# Tuning a nanobody against a peptidase C39-like protein

The target was a peptidase C39-like domain-containing protein from unclassified Bdellovibrionales.

Target sequence: MRGKIILDIDEVMEKKRAQSLDFKSVVQKHPMGCAIACVAARCGLSYQKAISFFENKNHAWTRGYYCPEVVMALANAGYKYKYQLFDFERHFVELETPGTIAFTKPDQQYPAGHFFLKSRRWWMNPWSNYPLITPAKASFQSELQGKVSYIIYEHY

Starting nanobody, numbered sequentially along the chain: QVQLQESGGGLVQAGGSLRLSCATSTHLSNIKLMAWFRQAPGKEREFVAVLLLKGDRADYANSVKNRFTISRDNAKNTVYLQMNSLKPEDTAVYYCAAKNRYGSIRLSSKYDNWGQGTQVTVSS

Here is the predicted structure of the unmutated complex.
Amino acid sequence: MRGKIILDIDEVMEKKRAQSLDFKSVVQKHPMGCAIACVAARCGLSYQKAISFFENKNHAWTRGYYCPEVVMALANAGYKYKYQLFDFERHFVELETPGTIAFTKPDQQYPAGHFFLKSRRWWMNPWSNYPLITPAKASFQSELQGKVSYIIYEHY
Amino acid sequence: QVQLQESGGGLVQAGGSLRLSCATSTHLSNIKLMAWFRQAPGKEREFVAVLLLKGDRADYANSVKNRFTISRDNAKNTVYLQMNSLKPEDTAVYYCAAKNRYGSIRLSSKYDNWGQGTQVTVSS
């Protein structure tokens, strides 16, 4: 009896975990708000609610957010994350893990760099139609655009 | 350009074991990622395992975790898939694949070189 119950519980929890990690897209609503959109999507929050977990809301209009600020916002939302300089040999599993956030280096498409959220199979891009902002559009894509410089991943 | 040849498939009883081999035409140091995929009749090709050849780090599909192990032998230019505790649902054609760039590890469309496949059949 207990062995069967334990197996059923583990199976149910694994299926719920897989389903909860298939995040819905969130479009950024500020020119420098991609981190906010990634936090919103990861946490199942509205963009407006996710802003409340960032200390300085003006950065969405100015410099955007640094990785420590994203980690802190996730902590305020109840999720324990850390960040590191990206190294494929060290982080290739994390790069495939739903809930991971990647920051790509500044380039022609995103002059200030850009944050993407790993969903189950795809990367959520909170501003896929840069530079159009009325409205901005979010999408899912199979590959990251640009070169990853930082990786932000959940740490238990 | 890199040629891959699988071997070691066959018929095995449920609960049994097989070891697949993937011989490469080049030294393994010239390859960044080696992976195994499988395809059952009427199904999409699915990810099984991947080995990062620098440093021997591996990742596995959840369905094979703790039962399958990917490994290599540099002297033989060969990558292996040790398959233990085999189940009927493991029945498929198994393919090895290689790519010489970093990026997505689980998407079959991102691998450049493929073997011809070897059949694994697990009887119930």
């Amino acid at each position: 009896m207990r062995g069967k119950i334990i197996l059923d519980i583990d199976e149910v929890m694994e299926k719920k975990r897989a389903q909860s990690l298939d995040f819905k897209s969130v479009v950024q609503k500020h020119p420098m708000g991609c981190a906010i959109a990634c936090v919103a999507a990861r946490c199942g929050l509205s963009y407006q609610k996710a802003i409340s977990f960032f200390e300085n809301k003006n950065h969405a209009w100015t410099r955007g957010y640094y990785c420590p600020e994203v980690v802190m916002a996730l902590a305020n939302a109840g999720y324990k994350y850390k960040y590191q300089l990206f190294d494929f040999e060290r982080h290739f599993v994390e790069l495939e893990t739903p809930g991971t956030i990647a920051f790509t280096k500044p380039d022609q498409q995103y002059p200030a760099g850009h944050f993407f959220l790993k969903s189950r199979r795809w990367w959520m891009n909170p501003w896929s139609n840069y530079p159009l902002i009325t409205p901005a559009k979010a999408s899912f894509q199979s590959e990251l655009q640009g070169k990853v410089s930082y990786i932000i991943y959940e740490h238990y | 350009q890199v040629q891959l040849q699988e071997s070691g498939g066959g018929l095995v009883q449920a609960g049994g074991s097989l070891r697949l081999s993937c011989a490469t035409s080049t030294h393994l140091s010239n390859i960044k990622l080696m992976a195994w995929f499988r395809q059952a009749p009427g199904k999409e090709r699915e990810f099984v395992a991947v080995l990062l050849l620098k440093g021997d780090r591996a990742d596995y599909a959840n369905s094979v975790k703790n039962r399958f192990t990917i490994s290599r032998d540099n002297a033989k230019n060969t990558v292996y898939l040790q398959m233990n505790s085999l189940k009927p649902e493991d029945t498929a054609v198994y393919y090895c694949a290689a790519k010489n760039r970093y990026g997505s590890i689980r998407l079959s469309s991102k691998y450049d070189n493929w073997g011809q496949g070897t059949q694994v059949t697990v009887s119930s």

Every structure and binding effect described here was computed, not measured.

## CDR2 and CDR3 along the target helix

The first step was K54Q, at a CDR2 lysine that lay against the target's Glu89 and formed a salt bridge with it. The variant underperformed badly in silico, with no reliable binding pose. Glutamine is polar but neutral, so losing the charge pair was the likely cause. The starting design remained the parent, the running best on which each step was built.

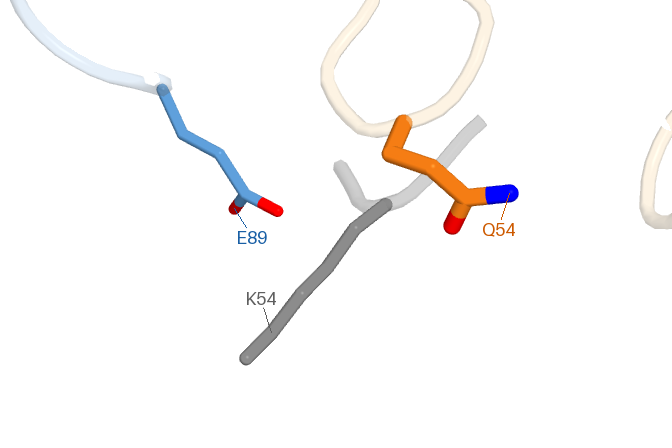
K54Q beside target Glu89, with the old side chain in gray, the new one in orange and the target in blue. The close-ups each come from a single predicted structure, whose polar contacts are dashed; the text follows the consensus of the predictions, so the two can differ.

Next, I105V shortened a CDR3 isoleucine that touched Phe92 and Glu96 on the target helix. The result was a better predicted binder and became the parent. Val105 kept both contacts and added a hydrogen bond from its backbone to Glu96, perhaps because the smaller side chain let the loop settle closer.

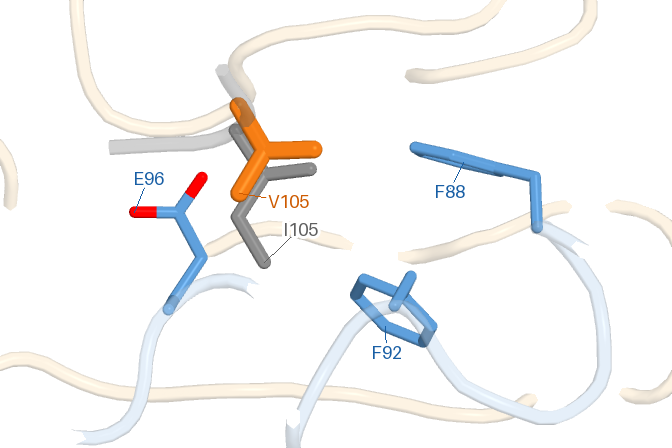
I105V with target Phe88, Phe92 and Glu96.

D59I/Y102R/G103V/K110I changed both loops. The binder's Asp59 had rested on target Val93, while Tyr102 touched target Phe88 and hydrogen-bonded to Glu89. Binder Gly103 grazed Phe88, and Lys110 made a salt bridge with target Glu143. This was a far poorer predicted binder. It could not be placed with confidence, so no single swap could be blamed.

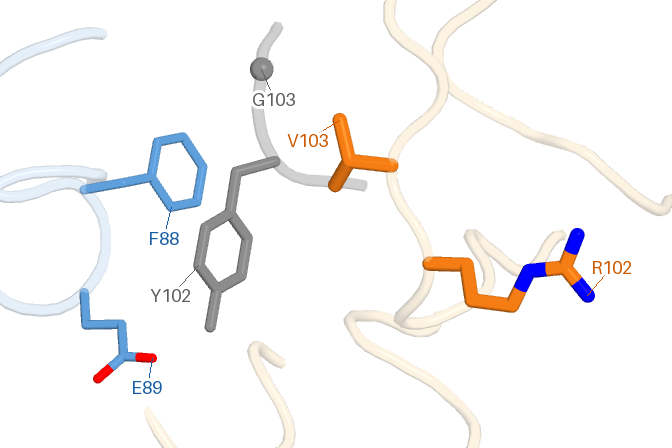
Y102R and G103V laid onto the parent's pose, near target Phe88 and Glu89.

R57L replaced a CDR2 arginine that leaned on target Phe92 and hydrogen-bonded to the backbone of Glu89. In silico it underperformed by a wide margin, and no dependable pose emerged. Leucine can cover an aromatic ring, but its side chain cannot donate a hydrogen bond, which suggests that arginine's reach and polar tip mattered.

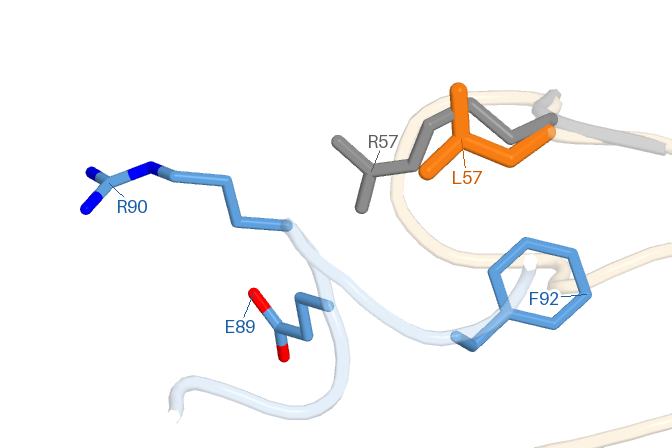
R57L laid onto the parent's pose, with target Glu89, Arg90 and Phe92.

## Around the target's Phe88 and Phe92

G103P altered the CDR3 glycine at the edge of target Phe88. It gave a poorer predicted binder. Pro103 still only brushed that ring, while the binder's Leu33 lost its contact with Phe88 and Tyr102 no longer packed against target Glu89. Proline restricts the backbone and may have nudged nearby side chains out of place.

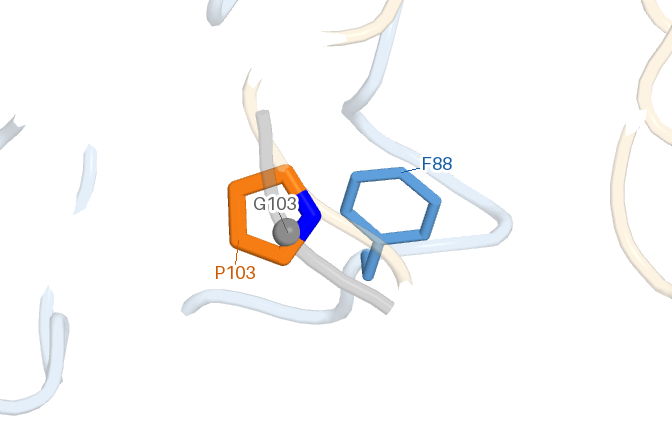
G103P next to target Phe88.

L33I/L52I exchanged two leucines for their isomer. Leu33, in CDR1, had touched target Phe88, and Leu52, in CDR2, had touched target Glu89 and Phe92. The pair underperformed the parent in silico. Ile33 stayed on Phe88, while Ile52 kept Phe92 but traded Glu89 for Phe88. Branching closer to the backbone may have fitted less well at one position or both.

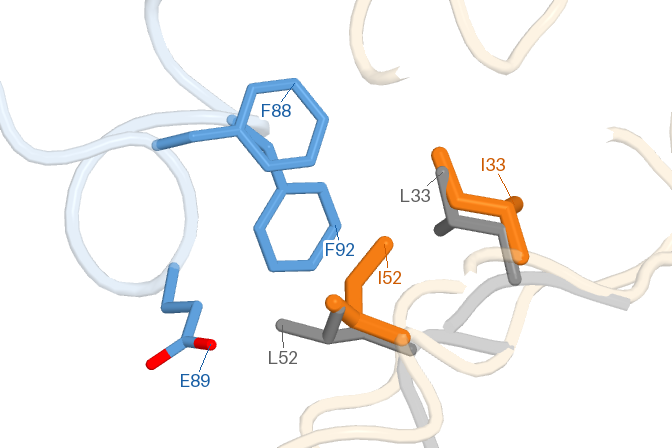
L52I and L33I with target Phe88, Glu89 and Phe92.

D59I/K99M changed the aspartate on target Val93 and a CDR3 lysine with no lasting target contact. This variant outperformed the parent in silico, and both swaps were carried forward. Ile59 spanned target Phe92, Val93 and Glu96, while Met99 stayed clear of the target. The binder's Leu33 and Val50 joined in on Phe92, and its Arg106 formed a salt bridge with Glu96. In exchange, binder Val105 lost its Phe92 contact and backbone hydrogen bond, and Lys110 lost its packing against target Glu143.

Replacing an acid beside a greasy patch and a glutamate is a plausible explanation, although Met99 may have contributed. D59I had also been in the earlier four-swap set, which hints that its companions caused that loss.

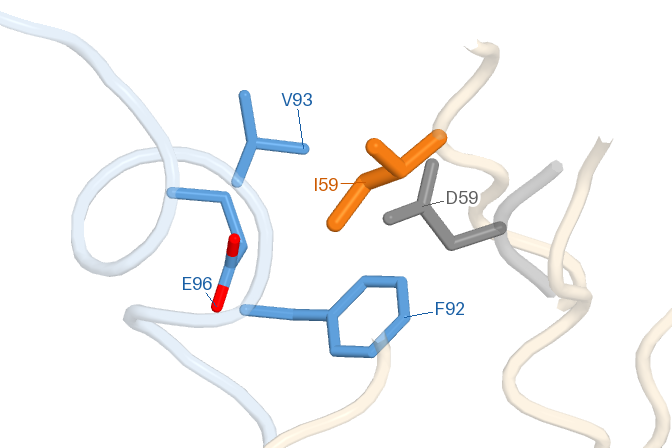
D59I with target Phe92, Val93 and Glu96.

## From the helix to the target's Glu143 loop

In V50I/A58Q/R106K/L107I, the binder's Val50 had touched target Phe92, and Ala58 had skimmed target Phe92 and Val93. Binder Arg106 paired with target Glu96 while lying near the like-charged Lys118, and Leu107 covered target Ser142 and Glu143. Predicted binding was much poorer. Ile50 and Gln58 made the old contacts and Lys106 kept the salt bridge, but Ile107 lost Ser142. Binder Leu33 also left target Phe88, though Val105 regained Phe92. These modest changes do not readily explain so large a drop.

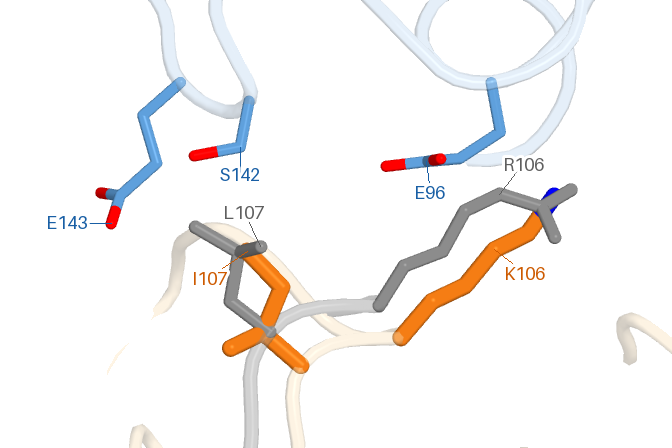
R106K and L107I with target Glu96, Ser142 and Glu143.

L52M/Y102Q/S104E/R106Y came next. Binder Leu52 had sat on target Glu89 and Phe92, and Tyr102 on target Phe88 and Glu89. Binder Ser104 just reached target Glu143, and Arg106 held its salt bridge. The variant underperformed heavily in silico, and its pose shifted. Met52 added Phe88 and the binder's Lys32 paired with Glu89, but Gln102 lost the hydrogen bond to Glu89. Tyr106 touched target Glu96 and Arg121 without a charge pair. Glu104 hydrogen-bonded to the backbone of target Leu144, yet put an acid against Glu143. Making CDR3 more negative probably suited this acidic surface poorly.

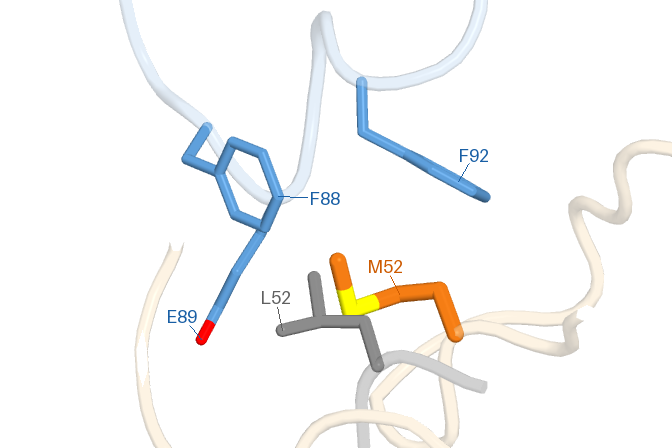
L52M with target Phe88, Glu89 and Phe92.

L52A/L107T shrank two binder leucines, one on target Glu89 and Phe92, the other on target Ser142 and Glu143. A far poorer predicted binder resulted, again in a shifted pose. Ala52 kept only Phe92, and Thr107 made no steady contact. The binder's Val50 left Phe92, its Lys54 stopped packing against Glu89, and its Tyr102 lost the hydrogen bond there. New contacts from binder Lys32 and Met99 did not compensate. One or both leucines probably supplied bulk that seated the nanobody.

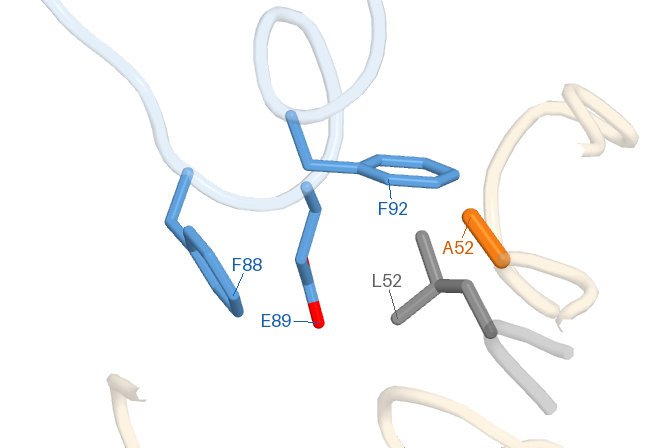
L52A with target Phe88, Glu89 and Phe92.

## The three CDRs across the site

L33F/R57A/A58S/R106G involved every CDR. Binder Leu33 had contacted target Phe88 and Phe92. Arg57 hydrogen-bonded to the backbone of target Arg90 and lay over Phe92 and Val93, which binder Ala58 grazed, and Arg106 paired with target Glu96. The set underperformed severely in silico and yielded no trustworthy pose. Removing both arginines was a likely cause, in line with R57L, though no swap was isolated here.

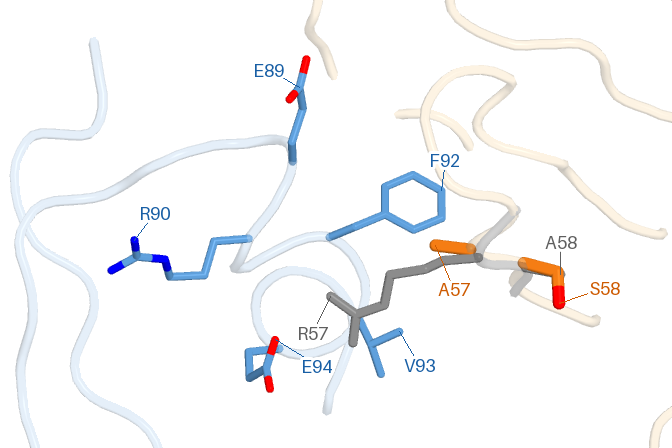
R57A and A58S laid onto the parent's pose, with target Glu89, Arg90, Phe92, Val93 and Glu94.

L52P/S104A replaced the leucine on target Glu89 and Phe92 and the serine at the fringe of Glu143. It was a much poorer predicted binder. Pro52 touched only Phe92, Ala104 had no stable contact, and the binder's Leu33 and Val50 both came off Phe92. Proline may have distorted CDR2 and loosened the cluster around that ring.

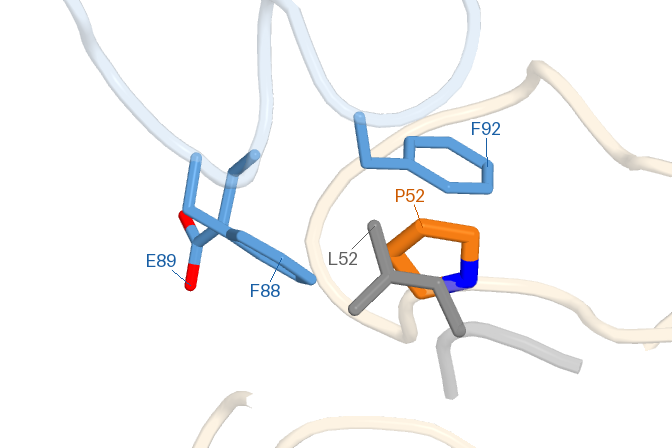
L52P with target Phe88, Glu89 and Phe92.

L33N/R57S/V105E/K110R changed the leucine on target Phe88 and Phe92, the arginine bonded to Arg90's backbone, the valine on Glu96 and the lysine paired with Glu143. In silico, it fell far below the parent. Without a credible pose the reason is uncertain, but the variant lost binder Arg57, gave up hydrophobic cover and may have set Glu105 against target Glu96.

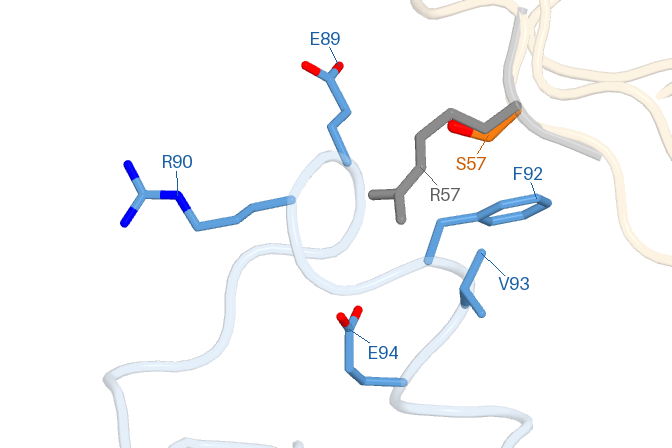
R57S laid onto the parent's pose, with target Glu89, Arg90, Phe92, Val93 and Glu94.

L33F/L53I/G103R/S104G revisited the binder's Leu33, on target Phe88 and Phe92. Leu53 had no steady contact, while Gly103 and Ser104 only brushed target Phe88 and Glu143, respectively. The variant outperformed the parent in silico and replaced it. Phe33 met both target rings, and Ile53 stayed off the target. Arg103 lay against Glu143, and Gly104 formed a backbone-to-backbone hydrogen bond with target Ser142.

Elsewhere, the binder's Lys32 and Leu52 gained Phe88, its Val50 and Arg57 left Phe92, and its Tyr102 reached target Leu95 while losing the hydrogen bond to Glu89. Aromatic packing, a positive charge near Glu143 and a flexible glycine could each have helped, but their effects cannot be separated.

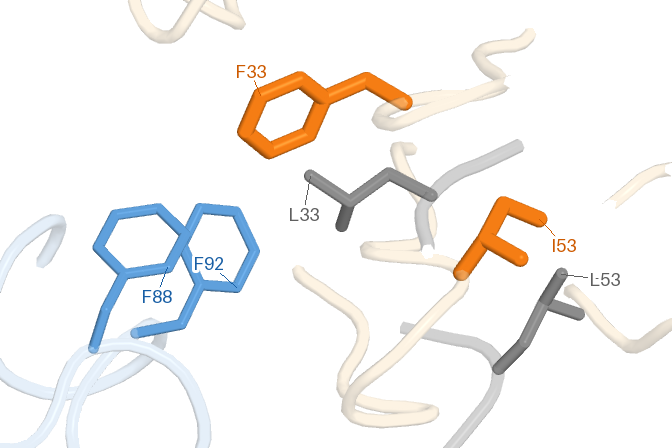
L33F and L53I with target Phe88 and Phe92.

K54I/G55D/R106K/L107R was built on that parent, where binder Lys54 rested on target Glu89 and Gly55 grazed it. Binder Arg106 paired with target Glu96 and hydrogen-bonded to the backbones of Glu96 and Arg120, while Leu107 lay on target Arg121 and Trp122. The outcome was a far poorer predicted binder, with no convincing pose. Removing a positive charge and adding a negative one near Glu89 may have hurt, echoing K54Q, though the CDR3 swaps could also have mattered.

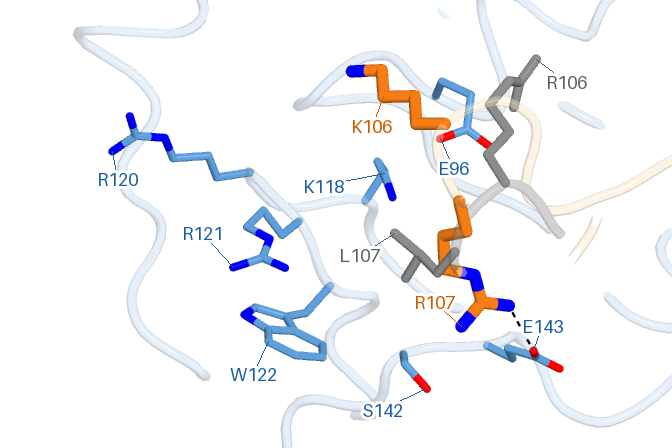
R106K and L107R with target Glu96, Lys118, Arg120, Arg121, Trp122, Ser142 and Glu143.

R101I/Y102F/G104L/K110Y stayed within CDR3. Arg101 had formed a salt bridge with target Glu143. Tyr102 touched target Phe88, Leu95 and Glu96, hydrogen-bonding to that glutamate, and the binder's Gly104 and Lys110 both hydrogen-bonded to target Ser142. The variant underperformed greatly in silico and could not be reliably positioned. Stripping several polar groups while crowding the glycine site probably unseated the loop.

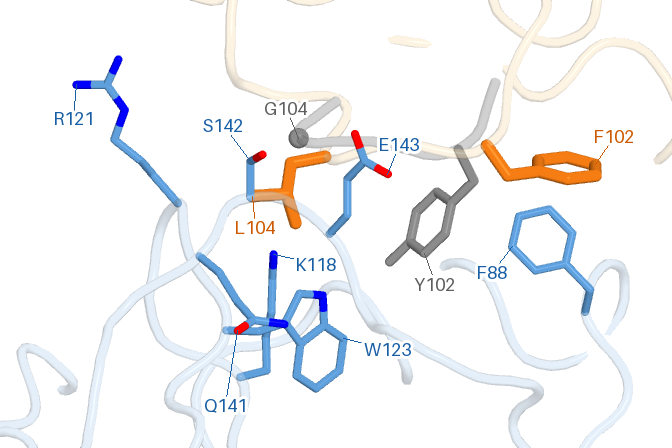
Y102F and G104L laid onto the parent's pose, with target residues including Phe88, Ser142 and Glu143.

## The whole interface

The best design came from the L33F/L53I/G103R/S104G step and also carried I105V and D59I/K99M. It was a far better predicted binder than the start, although its modelled interface was only moderately confident.

Its sequence: QVQLQESGGGLVQAGGSLRLSCATSTHLSNIKFMAWFRQAPGKEREFVAVLLIKGDRAIYANSVKNRFTISRDNAKNTVYLQMNSLKPEDTAVYYCAAMNRYRGVRLSSKYDNWGQGTQVTVSS

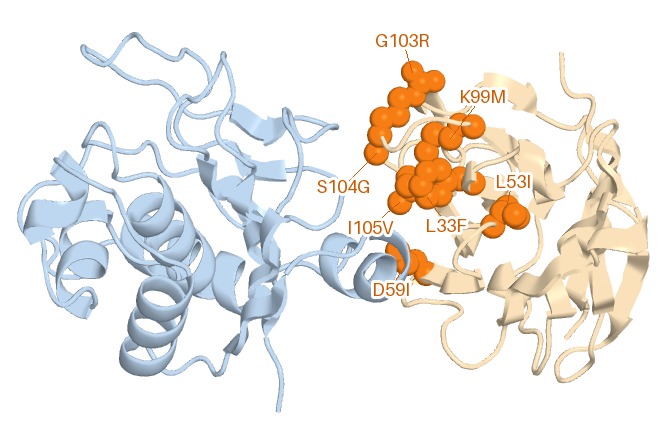
The final complex, with the target in pale blue, the binder in pale orange and side chains that differ from the start as orange spheres.

The predictions favored hydrophobic cover over the target's Phe88, Phe92 and Val93. On the binder, that meant phenylalanine or leucine at 33, leucine at 52, isoleucine at 59, tyrosine at 102 and a compact valine at 105.

Around that core, they favored positive, hydrogen-bonding binder side chains: Lys54 by target Glu89, Arg57 on the helix backbone, Arg106 at target Glu96, and Arg101 and Arg103 by target Glu143. The binder's Gly104 and Lys110 held target Ser142, and its Leu107 covered target Arg121 and Trp122. Single swaps support the choices at 54, 57 and 105, while the rest lean on combined swaps and modelled contacts.

The predictions argued against neutral replacements for binder Lys54 or Arg57, and against proline at 103. Less directly, they disfavored replacing binder Leu52 or Leu107, removing CDR3's polar contacts, and adding acids near the target's Glu89, Glu96 or Glu143.